# A nanobody against a Paenibacillus immunity protein

The target is immunity protein 50 of a polymorphic toxin system from Paenibacillus, possibly just one domain of it: MLPLSNKITLSSIDNSAKLELATRYLVRIKFTFGLTAVTKFRSHTSHFCVRKEQIEDFVHCINSQEKVIELQVNDSDGYIRIQFQKNNIIVRAQISGSYEDNIYIEFITGSKALLKFTGGLRDLLSFEDAY

The starting binder is a nanobody of 113 residues: DVQLQASGGGSVQAGGSLRLSCVASQNLSDFVILGWYRQVPGSQRERVALIYRGKPRYAGSVEGRFTISRDNAKNSIYLQMNNLKPEDSAVYYCRAATERDYWGQGTQVTVSS

The site centres on target strands bearing Val68, Glu70, Gln72, Tyr79, Arg81, Gln83 and Arg92. Beside them lie a helix with Glu53, Asp57 and Cys61, and a loop running through Asn74 and Asp77. The nanobody meets this polar, highly charged surface with all three CDRs and part of its framework. Numbering is sequential along each chain and follows no antibody scheme.

All structures and binding effects here are model predictions, so experiments might show something different. Each variant carries one or two replacements in the nanobody and is compared with the template, the best design up to that point.

## CDR3, CDR1 and the target's strands

Thr98Arg, in CDR3, is predicted to be helpful and becomes part of the template. The threonine only grazes the target's Val68 and Arg81, and the longer arginine adds an equally faint touch on Gln83. Meanwhile, binder Arg53 loses its contacts with target Cys61 and Glu66, and binder Arg57 loses a hydrogen bond to target Gln54. These changes do not account for the gain.

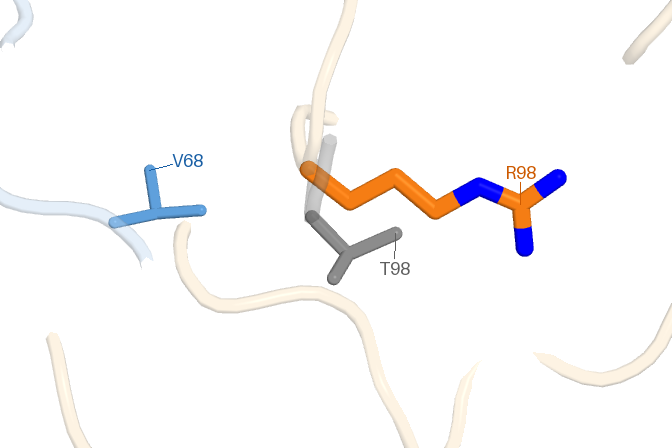
Thr98Arg beside target Val68, with the old side chain in gray, the new one in orange and target residues in blue. Throughout, dashed lines are the polar contacts of just the one model drawn; some don't hold up in repeat predictions, and the text doesn't count them.

With Ile33Tyr, in CDR1, predicted binding is far weaker. The isoleucine rests against the target's Glu70, whereas the tyrosine variant cannot be placed on the target with confidence. A long, rigid ring probably does not fit where a compact branched chain did.

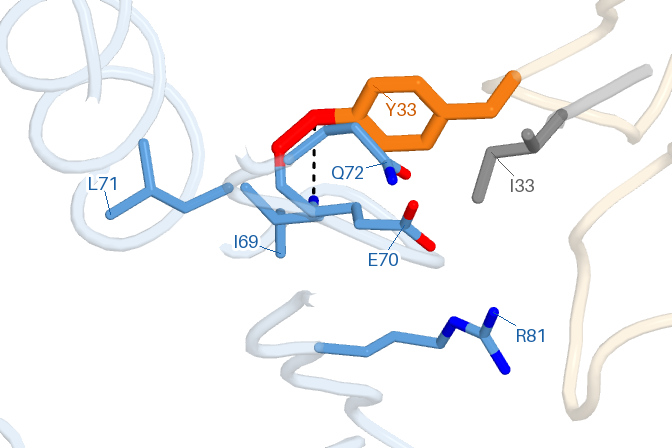
Ile33Tyr with target Ile69, Glu70, Leu71, Gln72 and Arg81.

Pro56Ile in CDR2 and Arg100Ile in CDR3 together make a better predicted binder, and both are carried forward. Position 56 has no consistent target contact with either residue, and position 100 just brushes the target's Arg81 and Arg92 before and after. Elsewhere, binder Arg47 settles against target Asn74, binder Arg53 regains target Cys61, and the backbone of binder Glu99 bonds to target Arg81, while binder Val32 leaves target Val68. Removing a positive charge near two arginines could ease repulsion, but neither replacement can be credited separately.

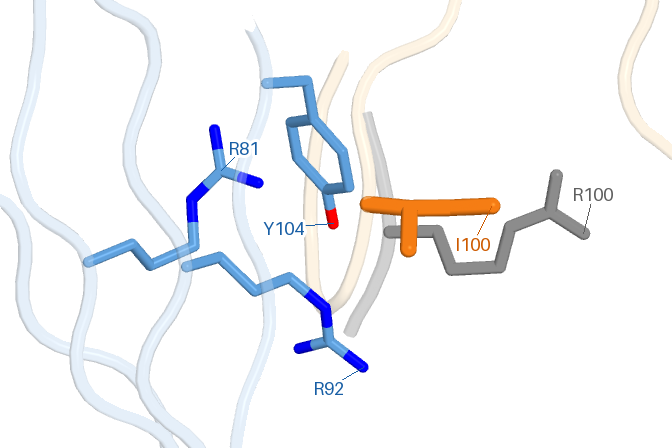
Arg100Ile with target Arg81, Arg92 and Tyr104.

Ile33Tyr, made on this new template, is again far inferior by the score. The isoleucine's packing on target Glu70 gives way to a complex with no reliable arrangement. The repeat suggests that the difficulty belongs to position 33 itself.

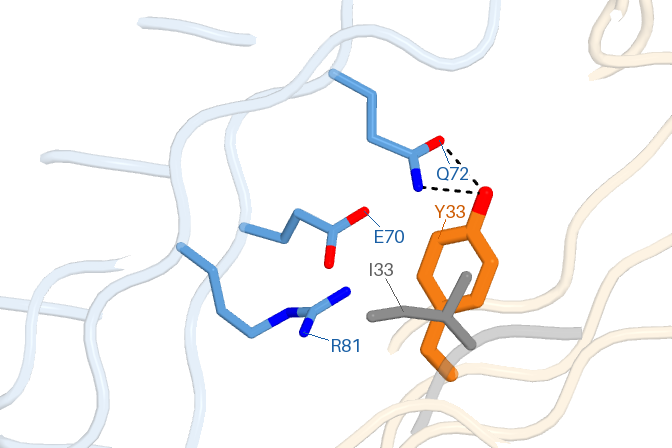
Ile33Tyr with target Glu70, Gln72 and Arg81.

## Position 52 and the middle of CDR3

Tyr52Ser, in CDR2, is predicted to destabilize the complex severely. The tyrosine lies against the target's Glu70 and hydrogen-bonds to its backbone, and with serine no dependable binding mode emerges. Serine keeps a hydroxyl, but presumably has neither the reach for that bond nor the surface to replace the ring.

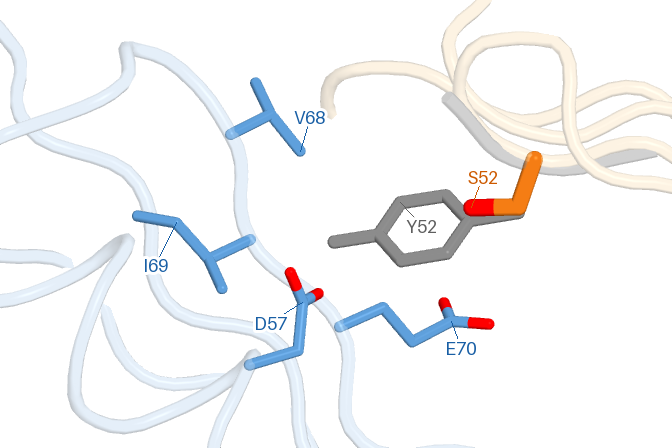
Tyr52Ser laid onto the earlier design's pose, with target Asp57, Val68, Ile69 and Glu70.

Ile100Leu is superior by the score, so leucine enters the template. Both isomers make only glancing contact with the target's Arg81 and Arg92, and the one new interaction is between framework Gln44 and target Gly97. Moving the branch away from the backbone may suit the loop better, though the contacts offer no clear explanation.

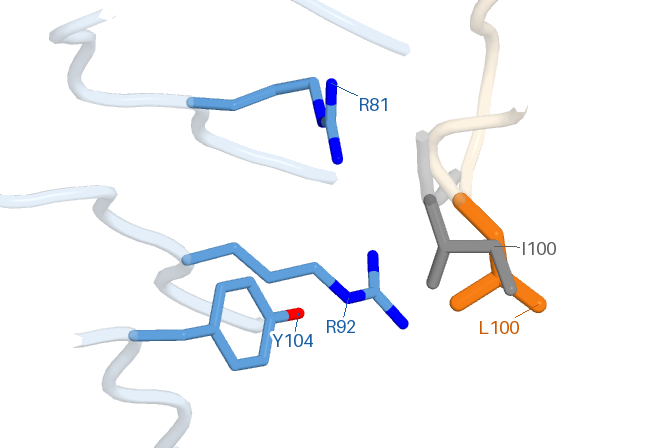
Ile100Leu with target Arg81, Arg92 and Tyr104.

Next door, Glu99Leu gives a poorer predicted binder. The glutamate packs against target Gln83 while its backbone hydrogen-bonds to target Arg81 and Arg92. Leucine has just a backbone bond to Gln83. Binder Val32 recovers target Val68, but binder Gln44 and Asp101 lose their packing on target Ser76 and Tyr79, respectively. An acidic side chain may help hold the loop against this basic patch, even though the bonds come from the main chain.

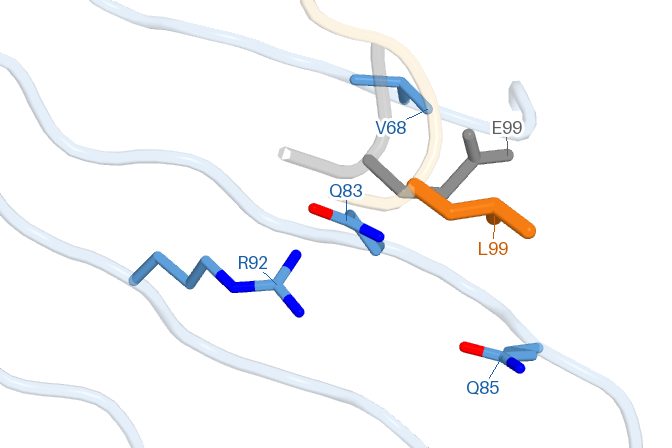
Glu99Leu with target Val68, Gln83, Gln85 and Arg92.

Arg98Trp is predicted to be very harmful. In the template the arginine sits near the target's Lys67, a pairing of like charges, yet removing that charge with tryptophan leaves the docking uncertain. Since both threonine and arginine are accommodated, the broad, rigid indole is the likely obstacle.

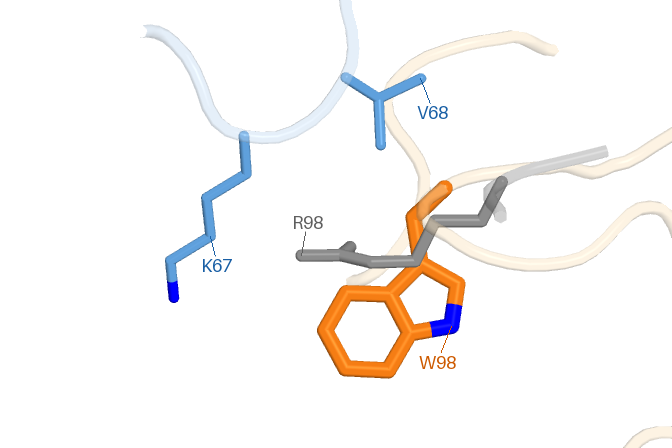
Arg98Trp with target Lys67 and Val68.

When Tyr52Ser is made on the present template, predicted binding is once more much weaker. The tyrosine now covers target Gln72 as well as Glu70 and retains its bond to the Glu70 backbone. The serine variant again finds no convincing placement, consistent with the ring being a central support.

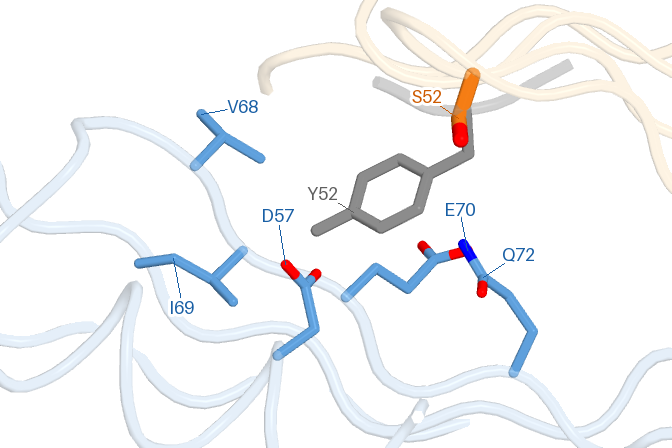
Tyr52Ser laid onto the earlier design's pose, with target Asp57, Val68, Ile69, Glu70 and Gln72.

## CDR2 and the base of CDR3

The combination of Arg57Asn in CDR2 and Asp101Phe in CDR3 is a much poorer predicted binder. Binder Arg57 forms a salt bridge with target Glu53, although it also lies near target Arg51. Binder Asp101 packs against and hydrogen-bonds to target Tyr79, and pairs with target Arg81 while sitting close to the acidic Glu70. The variant gives up both charges and has no trustworthy pose, and either replacement could be responsible.

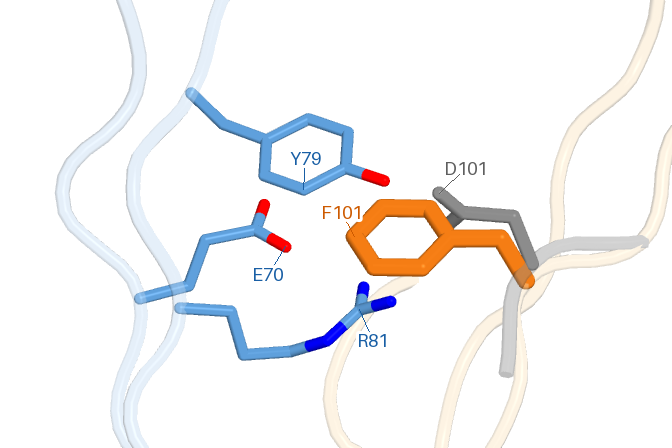
Asp101Phe laid onto the earlier design's pose, with target Glu70, Tyr79 and Arg81.

Tyr52Glu proves far inferior by the score. It removes the ring that spans target Glu70 and Gln72 and bonds to the Glu70 backbone, and the model cannot settle on a complex. A carboxylate would be unwelcome beside Glu70, but neutral serine also fares badly, so loss of the tyrosine is the simpler explanation.

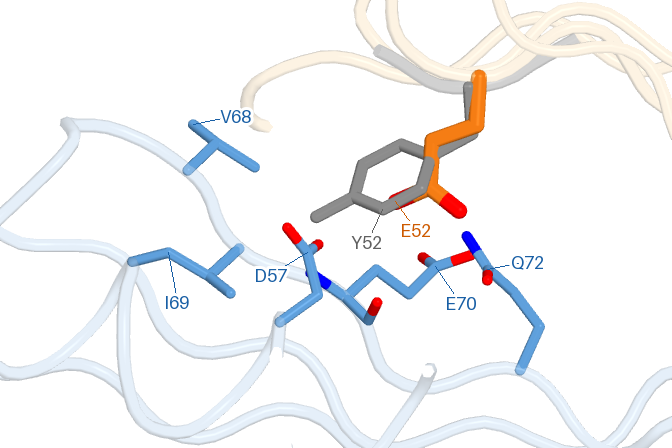
Tyr52Glu laid onto the earlier design's pose, with target Asp57, Val68, Ile69, Glu70 and Gln72.

Predicted binding is weaker with Arg95Asn, at the start of CDR3. The arginine makes a salt bridge to target Glu70 and leans on target Tyr79, despite the nearby positive charge of target Arg81. The short, neutral asparagine keeps no lasting contact, and the nanobody docks differently. The arginine's reach and charge thus seem to help set the orientation.

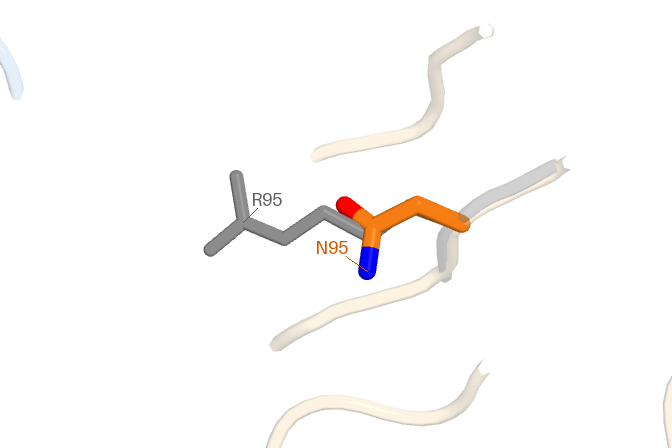
Arg95Asn, with the old binder laid onto the new pose and no target residue close enough to be drawn.

Arg53Thr in CDR2, paired with Asp101Phe, is predicted to be strongly destabilizing. Binder Arg53 bridges to the target's Asp57 and Glu66 and packs along Cys61, while binder Asp101 engages target Tyr79 and Arg81. With both replaced, no well-defined complex remains. Asp101Phe has now appeared in two unfavorable pairs, which makes it suspect without isolating its effect.

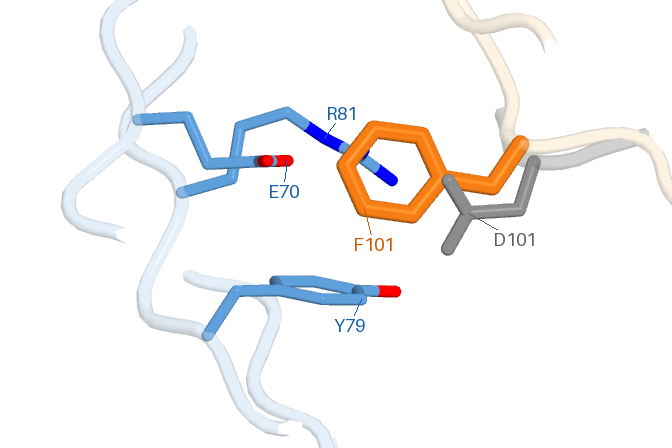
Asp101Phe laid onto the earlier design's pose, with target Glu70, Tyr79 and Arg81.

Arg53Leu on its own is predicted to do great harm. Leucine might imitate the arginine's packing on target Cys61, but it cannot form the salt bridges to target Asp57 and Glu66, and its variant is not confidently docked. This acidic patch appears to need a long, positive side chain, which could also explain the preceding result with threonine.

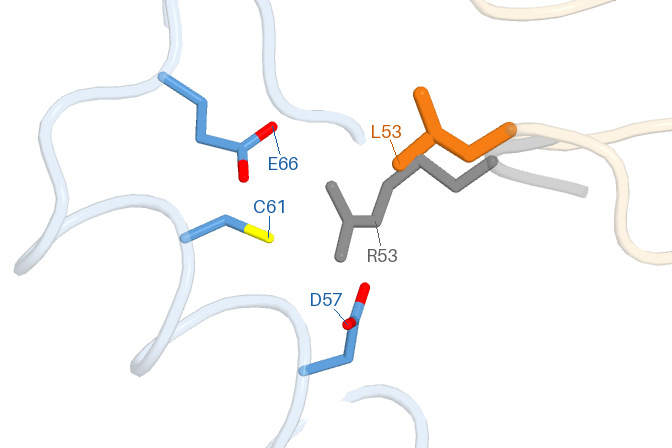
Arg53Leu laid onto the earlier design's pose, with target Asp57, Cys61 and Glu66.

## CDR3 and the strand face near Tyr79 and Gln72

Asp101Glu is predicted to stabilize the complex and joins the template. Glutamate keeps the hydrogen bond and packing with target Tyr79. It loses the salt bridge to target Arg81, but also escapes the close approach to target Glu70. Elsewhere, binder Val32 returns to target Val68, and binder Arg53 lets go of target Glu66. The extra methylene may reduce repulsion enough to outweigh the lost ion pair.

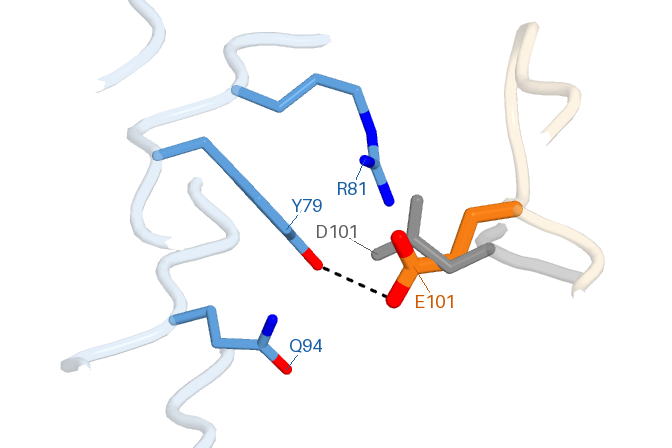
Asp101Glu with target Tyr79, Arg81 and Gln94.

Leu50Ser in CDR2 with Glu99Asn in CDR3 yields far weaker predicted binding. In the template, the leucine packs against target Gln72, and the glutamate lies on target Gln83 with its backbone bonded to target Arg92. The shortened side chains leave no credible binding arrangement. Lost packing and lost charge are both plausible causes, and this variant cannot separate them.

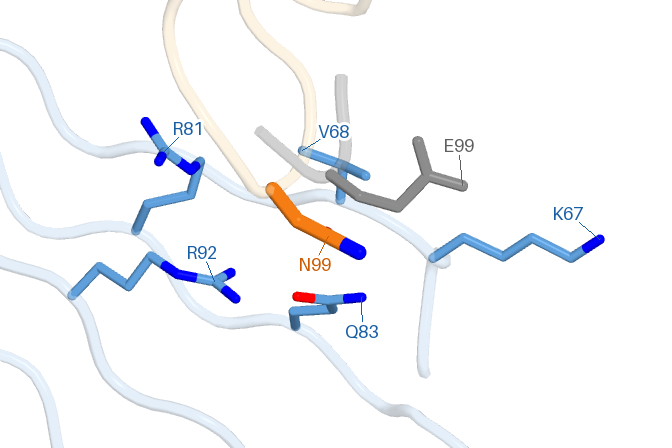
Glu99Asn laid onto the earlier design's pose, with target Lys67, Val68, Arg81, Gln83 and Arg92.

Arg98Trp, repeated on the updated template, again makes a far poorer predicted binder. The arginine here only skims target Val68 and Arg81, yet with tryptophan the pose is unresolved. So little direct contact is at stake that crowding or a distorted loop seems the more likely cause.

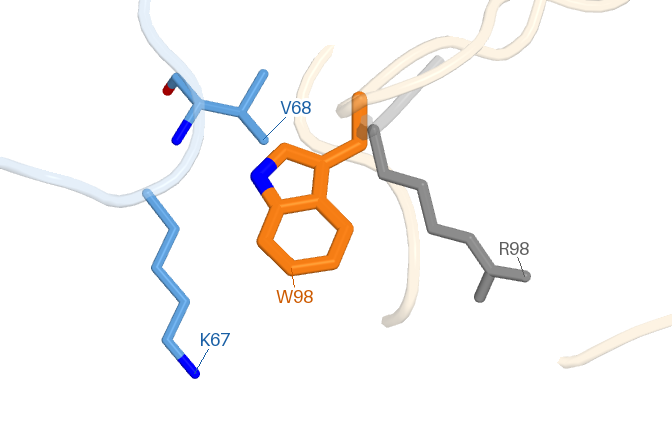
Arg98Trp laid onto the earlier design's pose, with target Lys67 and Val68.

## What this target wants

The best design overall differs from the start by Pro56Ile, Thr98Arg, Arg100Leu and Asp101Glu: DVQLQASGGGSVQAGGSLRLSCVASQNLSDFVILGWYRQVPGSQRERVALIYRGKIRYAGSVEGRFTISRDNAKNSIYLQMNNLKPEDSAVYYCRAARELEYWGQGTQVTVSS

It is a far better predicted binder than the starting nanobody, although its modelled interface carries only moderate confidence.

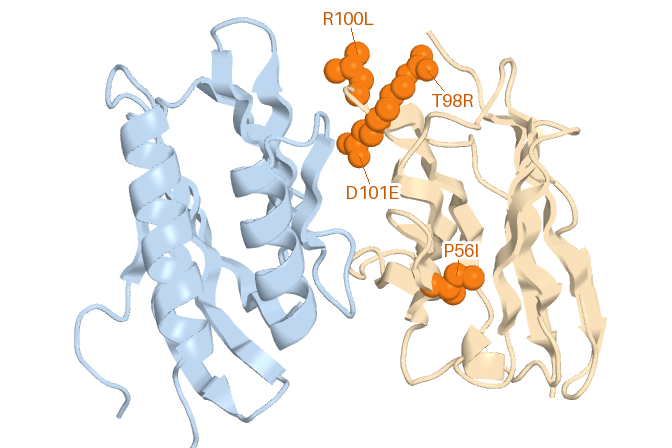
The final complex, with the target in pale blue, the binder in pale orange and the side chains that differ from the start as orange spheres.

The predictions favor keeping the group of binder residues around target Glu70: a compact isoleucine at 33, a tyrosine at 52 for packing and a backbone hydrogen bond, and an arginine at 95 for the salt bridge. They also favor arginine at binder position 53, facing Asp57 and Cys61 on the target's helix.

In CDR3, the preferred residues are arginine at 98, glutamate at 99 beside target Gln83 and Arg92, leucine at 100 near the target's arginines, and glutamate at 101 against target Tyr79. Binder Leu50 and Arg57 contact target Gln72 and Glu53, respectively, but were only replaced in pairs, so their individual importance is uncertain, as is that of Ile56. Framework Tyr37, Arg45 and Arg47 hold the target loop around Asn74 and Asp77 and remain untested.

The predictions argue against large aromatics at 33 and 98, giving up the tyrosine at 52, and short or hydrophobic neutral residues in place of the charges at 53, 95 and 99. Phenylalanine at 101 is also doubtful. On this charged surface, the modelled gains come from adjusting CDR3 while the central contacts stay in place.